Student: The target is [ribosomal protein bS18]-alanine N-acetyltransferase from Pseudomonadota, possibly just one domain of it: MARRPEEFTRAFSPERMMLSDISEVVALEQSVSPTPWSKTIFTDCLKAGYECWVLRSPEVFGYLIFASAAQESHLLNIAIHPDSQGRGFGSSFLEFAISLAAKEGADRLFLEVRPSNSSARALYQKKDFRFLGRRPNYYGRPAKEDALVLSLEFKPD

The starting design is an 84-residue minibinder: ELLTKEELAEQLPPRLQGIFRIFFFQFKAYFSRRGAEDYEELTLRAGQLLVEALQEKLKTRKPEEITYEEVRRIFEEVVEEILR

A model of the two together, with the target as the first chain:
Amino acid sequence: MARRPEEFTRAFSPERMMLSDISEVVALEQSVSPTPWSKTIFTDCLKAGYECWVLRSPEVFGYLIFASAAQESHLLNIAIHPDSQGRGFGSSFLEFAISLAAKEGADRLFLEVRPSNSSARALYQKKDFRFLGRRPNYYGRPAKEDALVLSLEFKPD
Amino acid sequence: ELLTKEELAEQLPPRLQGIFRIFFFQFKAYFSRRGAEDYEELTLRAGQLLVEALQEKLKTRKPEEITYEEVRRIFEEVVEEILR
Repeated sequence: MARRPEEFTRAFSPERMMLSDISEVVALEQSVSPTPWSKTIFTDCLKAGYECWVLRSPEVFGYLIFASAAQESHLLNIAIHPDSQGRGFGSSFLEFAISLAAKEGADRLFLEVRPSNSSARALYQKKDFRFLGRRPNYYGRPAKEDALVLSLEFKPD
Repeated sequence: ELLTKEELAEQLPPRLQGIFRIFFFQFKAYFSRRGAEDYEELTLRAGQLLVEALQEKLKTRKPEEITYEEVRRIFEEVVEEILR
């Protein structure tokens, strides 16, 4: 009850995603994506041992999934509940993923983003992600869009 | 007829199995995001094509010479082939 005067109903405290989180994660995915992942896809990530993390307070309001192989990492999904967007949680979660991928020995981190998602693109540019290529028609809704493939290099040439 | 993800991965040298599993998952996410009703079947077909493309490269190259970026390009070609 005696909290600081700052608005702290939610805090940045990443926790490992558990199978019991999946229903809330799916609901959040459905609320932020026109082409949401299924419950099966999230469950597969857990079974595969990928880095699967959530933000809770106490309900899930964010999630992050990335995977690594051959010293490269791929950010597979990241989301913050709309009611919590614009408060730095996305930036903090991305920094968490970058730090963890680098700690695991990755040389770079890849991701995809819609060209129309200007706020995410601005965030990724600020974190020094650079354009690498394009996946044609990766996003089919609300309209067909290529995906921009971006990468962050952890070690300079 | 359709092999499982694990059966497909086993057709590759150990160094490429981890990379394969990441891109197999990305096929599944890709086809699911597009709303394909048969996304699991499309994913398995795409996985088979990825294995075949990698096996072709392995005829003249060592597994460690095949980079993540090359596999990413093959991923794009396979998606295009499936959607043709």

Where do they meet?

Tutor: Binder helix 2 lies against a largely hydrophobic patch that includes target Trp37, Ile41, Tyr50 and Leu76. Helix 4 meets target strands bearing Glu72, His74, Phe110 and Arg135. All structures here are models, so every effect on binding is predicted rather than measured.

Student: What does the first step, Glu69Ala, do?

Tutor: Binder Glu69, in helix 4, rests against target Leu132. Computed binding is essentially unchanged, so the starting design remains the incumbent, the best so far. Alanine makes no lasting contact, suggesting that the original one contributes little.

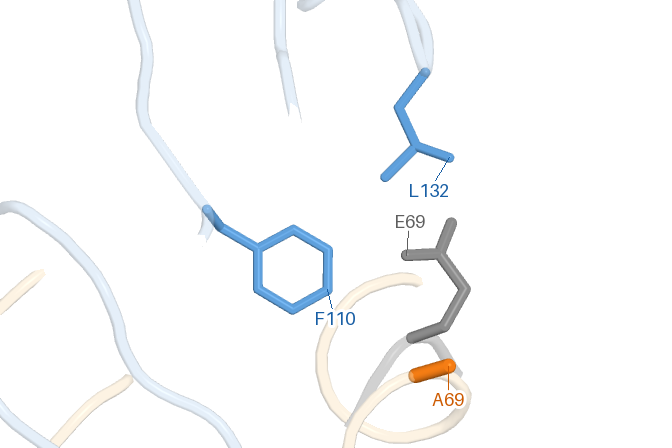
Glu69Ala beside target Phe110 and Leu132, with the old side chain gray, the new one orange and target residues blue. The close-ups each come from a single predicted structure, whose polar contacts are dashed; the description keeps to bonds found in a majority of the models.

Student: What about Ile19Glu?

Tutor: Binder Ile19, in helix 2, sits against target Ala70. Computed binding goes down. The variant cannot be placed reliably, so its contacts are uncertain, but a charge probably suits that nonpolar spot poorly.

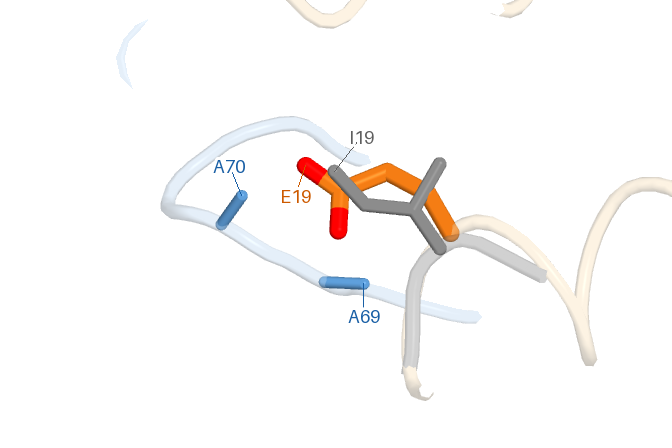
Ile19Glu laid onto the earlier design's pose, with target Ala69 and Ala70.

Student: And Tyr39Ser?

Tutor: From binder helix 3, Tyr39 only grazes target Ser38. Computed binding holds level, and the mutation is not kept. Serine has no steady partner, and the ring appears dispensable.

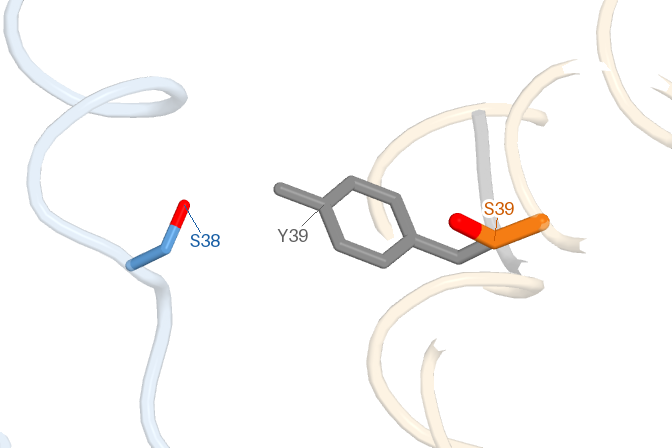
Tyr39Ser beside target Ser38.

Student: How does Glu76Ser fare?

Tutor: Binder Glu76, in helix 4, lies against target Arg135. There is no appreciable change in computed binding, so the incumbent stands. Serine scarcely reaches the arginine, which suggests that glutamate gains little from its contact.

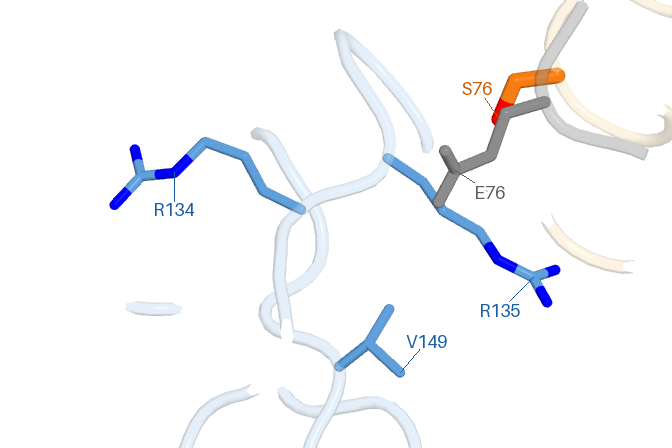
Glu76Ser with target Arg134, Arg135 and Val149.

Student: What happens with Ala29Val?

Tutor: Binder Ala29, in helix 2, touches target Trp37. Computed binding goes up, and this variant becomes the incumbent. Valine reaches both Trp37 and Ile41 on the target, although binder Arg33 loses contact with that tryptophan. The branched side chain probably fills hydrophobic space that alanine leaves empty.

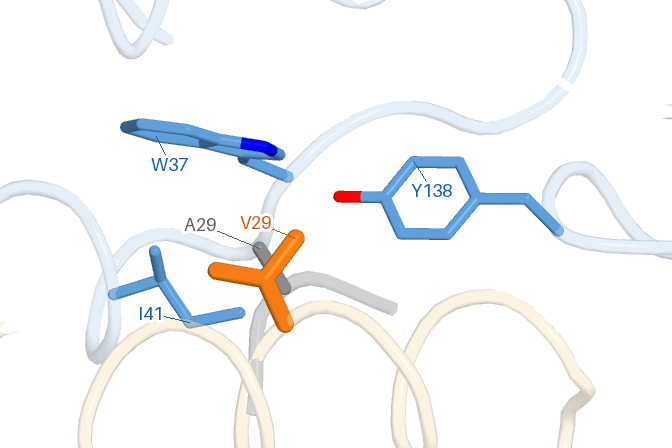
Ala29Val with target Trp37, Ile41 and Tyr138.

Student: With Val29 in place, what does Gln26Arg do?

Tutor: Binder Gln26, in helix 2, hydrogen-bonds to target His74 and Arg135 and fits against His74 and Leu76. The mutation sends computed binding down. Arginine still touches His74 and forms a salt bridge with target Glu112, but loses both hydrogen bonds and brings its positive charge near Arg135. Those costs likely outweigh the bridge.

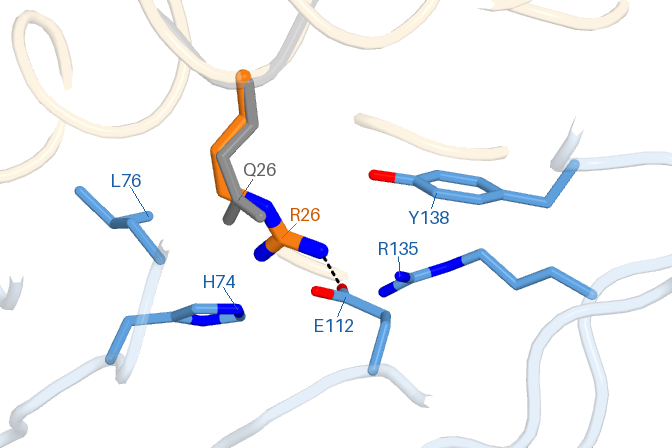
Gln26Arg among target His74, Leu76, Glu112, Arg135 and Tyr138.

Student: What about Phe25Tyr?

Tutor: Binder Phe25, in helix 2, nestles among target Trp37, Ile41, Cys45, Tyr50 and Leu76. Computed binding goes down sharply. Tyrosine retains only Tyr50, and binder Gln26, Arg33 and Arg72 also lose contacts. The pocket apparently cannot accommodate the hydroxyl, which needs both room and a hydrogen-bond partner when buried.

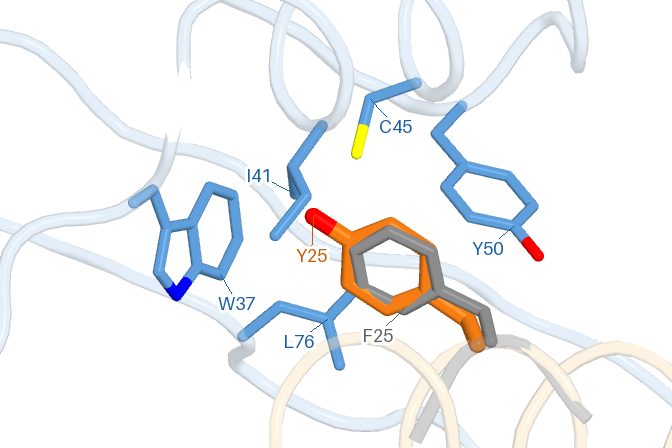
Phe25Tyr among target Trp37, Ile41, Cys45, Tyr50 and Leu76.

Student: And Tyr68Phe?

Tutor: Binder Tyr68, in helix 4, leans on target Glu72 and Phe110 and hydrogen-bonds to His74. Here computed binding goes down. Phenylalanine keeps the packing but has no hydroxyl for the hydrogen bond, the likely cause. Binder Arg72 and Phe75 lose contacts too.

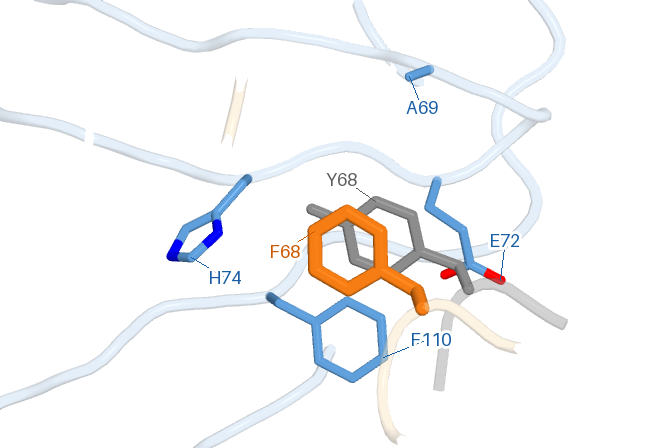
Tyr68Phe with target Ala69, Glu72, His74 and Phe110.

Student: What comes of Lys28Tyr?

Tutor: Binder Lys28, in helix 2, forms a salt bridge with target Asp44. With tyrosine, computed binding goes down. The ring settles against target Ile41, but that nonpolar contact seems not to repay the lost charge pair.

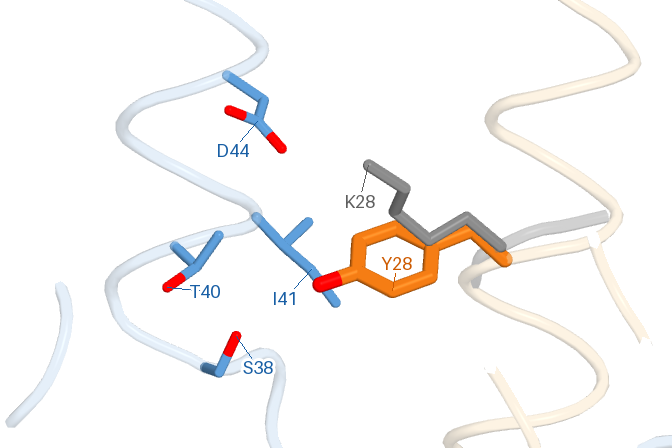
Lys28Tyr with target Ser38, Thr40, Ile41 and Asp44.

Student: How about Glu76Asp?

Tutor: In the incumbent, binder Glu76 makes a salt bridge with target Arg135. Computed binding goes up, so Asp76 joins Val29 in a new incumbent. Aspartate keeps the bridge, while binder Gln26 and Arg72 lose some packing, so the contacts alone do not explain the gain. Perhaps the shorter side chain gives up less freedom on pairing, whereas glutamate only breaks even and so does no better than serine.

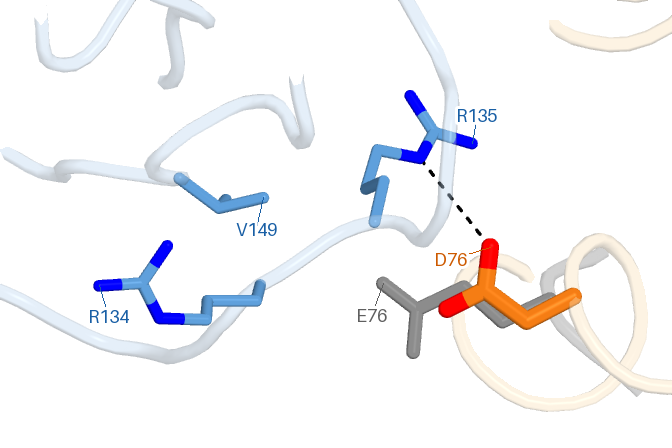
Glu76Asp with target Arg134, Arg135 and Val149.

Student: What does Glu69Arg do?

Tutor: Binder Glu69 now just brushes target Leu132. This step takes computed binding down. Arginine pairs with target Glu153 but also approaches target Arg108. Since alanine is tolerated here, repulsion is a likelier cause than loss of the glutamate.

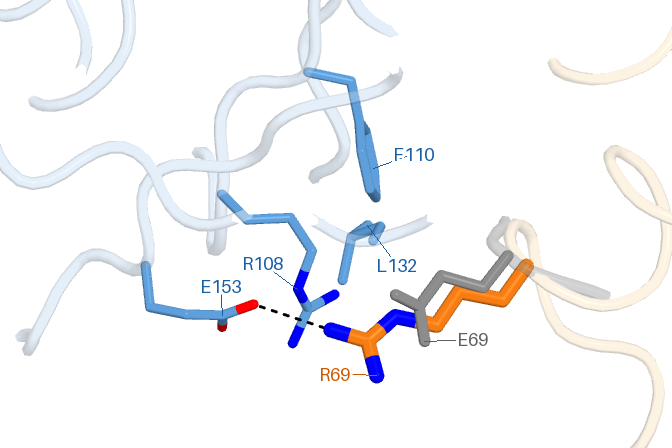
Glu69Arg with target Arg108, Phe110, Leu132 and Glu153.

Student: And Arg72Met?

Tutor: Binder Arg72, in helix 4, lies against target Arg135 and Val149. Computed binding goes up by a large margin, and Met72 is carried forward with Val29 and Asp76. Methionine touches the same residues, probably preserving the packing while removing repulsion from Arg135. Nearby, binder Glu69 gains a salt bridge with target Arg108, and binder Asp76 reaches target Pro136.

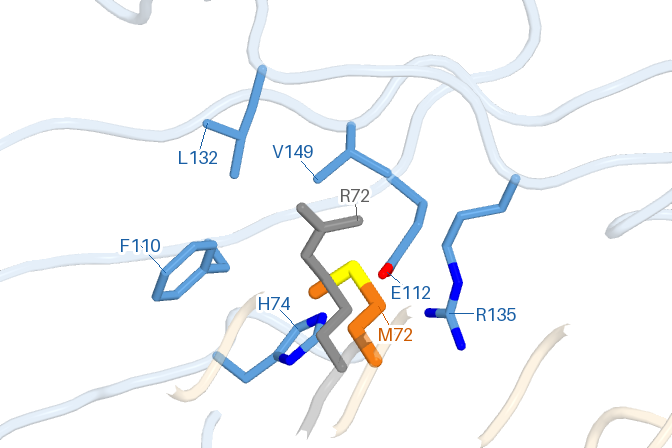
Arg72Met among target His74, Phe110, Glu112, Leu132, Arg135 and Val149.

Student: What happens with Arg21Asp?

Tutor: Binder Arg21, in helix 2, makes only glancing contact with target Tyr50. Computed binding stays about where it is, and so does the incumbent. Aspartate is similarly remote, so the position seems too peripheral for its charge to matter.

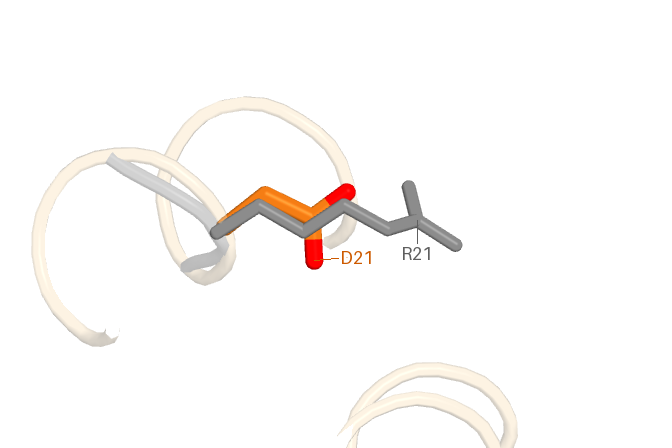
Arg21Asp, with no target residue close enough to be drawn.

Student: How does Tyr68Met fare?

Tutor: Binder Tyr68 now fits against target Glu72, His74 and Phe110, still hydrogen-bonded to the histidine. Computed binding goes down. Methionine keeps Glu72 and Phe110 but loses His74, and neighboring contacts shift. Phenylalanine lacks the same hydrogen bond, which strengthens the case that the hydroxyl matters.

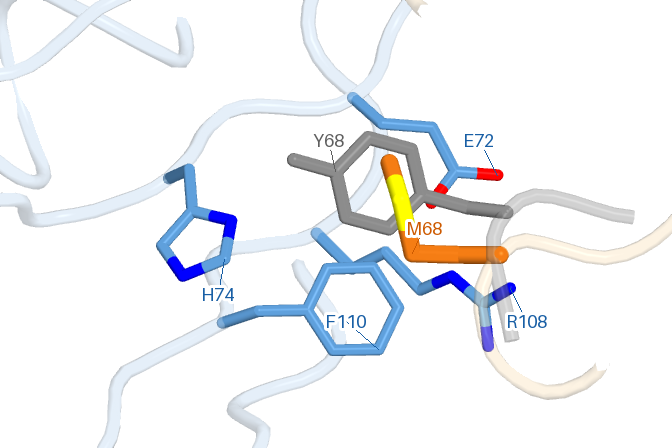
Tyr68Met with target Glu72, His74, Arg108 and Phe110.

Student: What about Arg34Gly?

Tutor: Binder Arg34, in helix 2, hydrogen-bonds to the backbone of target Asn137 and touches Gly140. Computed binding hardly moves, and arginine stays. Glycine has no persistent contact, so these interactions with a target loop probably add little.

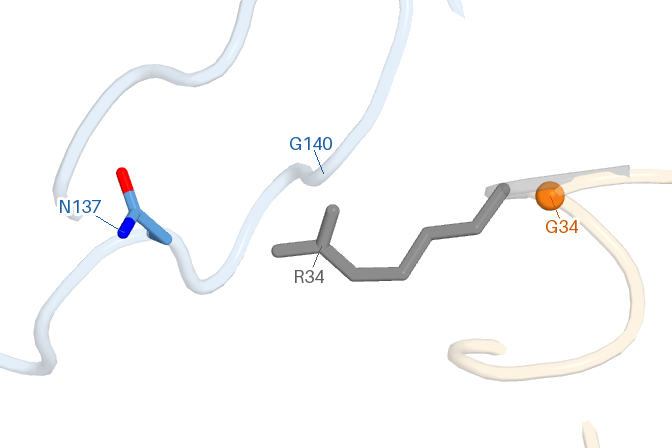
Arg34Gly with target Asn137 and Gly140.

Student: And Arg15Tyr?

Tutor: Binder Arg15, in helix 2, rests on target Ala70. The variant roughly ties the incumbent in computed binding and is set aside. Tyrosine covers the same alanine, suggesting that either side chain supplies enough surface.

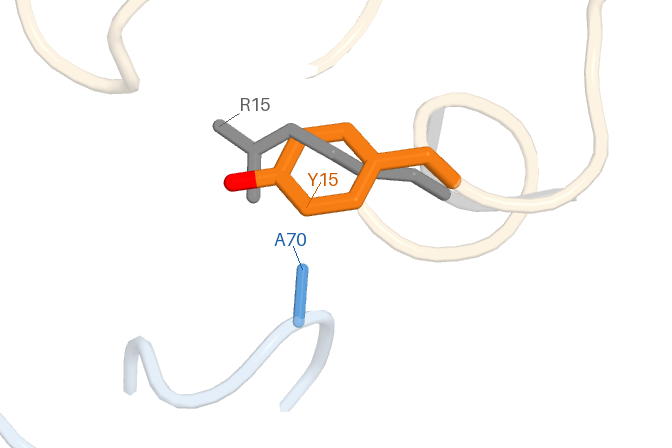
Arg15Tyr beside target Ala70.

Student: What comes of Arg33Tyr?

Tutor: Binder Arg33, in helix 2, hydrogen-bonds to the side chain and backbone of target Thr35 and lies against it and Tyr139. Computed binding is much the same, so arginine is retained. Tyrosine touches target Thr35, Trp37, Tyr138 and Tyr139 and hydrogen-bonds to Trp37, while binder Gln26 gains a hydrogen bond to target Glu112. These gains may simply offset the lost bonds to Thr35.

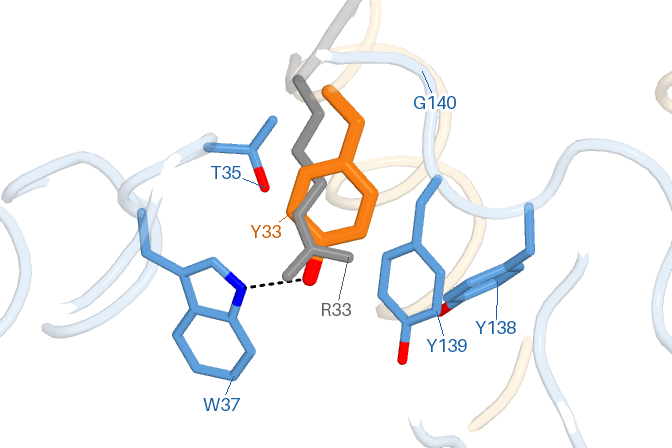
Arg33Tyr among target Thr35, Trp37, Tyr138, Tyr139 and Gly140.

Student: What does Ser32Leu do?

Tutor: Binder Ser32, in helix 2, skims target Ile41. Computed binding remains level, leaving the incumbent in place. Leucine meets target Ser38, a polar partner that probably offers it little, and binder Arg33 now lies near the like charge of target Arg114.

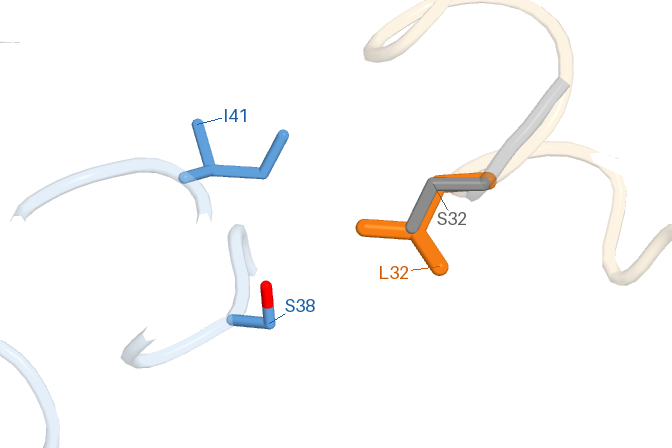
Ser32Leu with target Ser38 and Ile41.

Student: Which design is best overall?

Tutor: The one carrying Ala29Val, Glu76Asp and Arg72Met. Its computed binding is far above the start's, and its interface is confidently predicted. Its sequence is: ELLTKEELAEQLPPRLQGIFRIFFFQFKVYFSRRGAEDYEELTLRAGQLLVEALQEKLKTRKPEEITYEEVMRIFDEVVEEILR

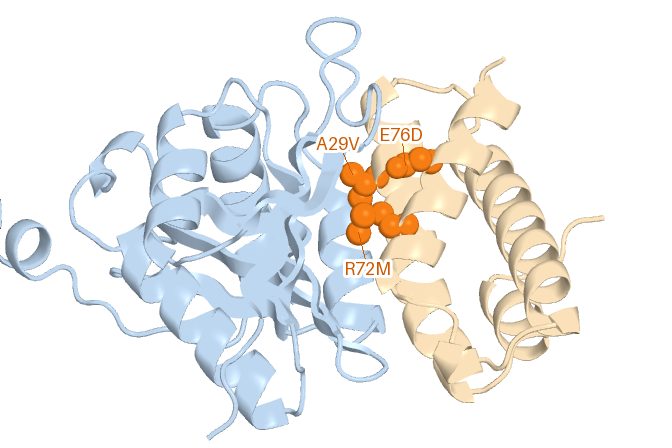
The whole final complex, with the target pale blue, the binder pale orange and side chains that differ from the start as orange spheres.

Student: So what does this target want from a binder?

Tutor: On binder helix 2, the predictions favor nonpolar side chains that fit closely: Phe25 in the hydrophobic pocket, Val29 against target Trp37 and Ile41, and, less certainly, Ile19 against target Ala70. They also favor binder Gln26 as a neutral hydrogen-bonding partner and binder Lys28 as a positive charge facing target Asp44.

On helix 4, they favor Tyr68 with its hydroxyl on target His74, plus uncharged Met72 and short, acidic Asp76 beside target Arg135. Binder positions 15, 21, 32, 33, 34 and 39 each tolerate the one mutation tried.

The models argue against a hydroxyl on the ring at binder position 25, an acid at 19, and giving up the hydrogen bond at 68 or the salt bridge at 28. They also disfavor arginine at 26, 69 and 72, where the target presents arginines of its own.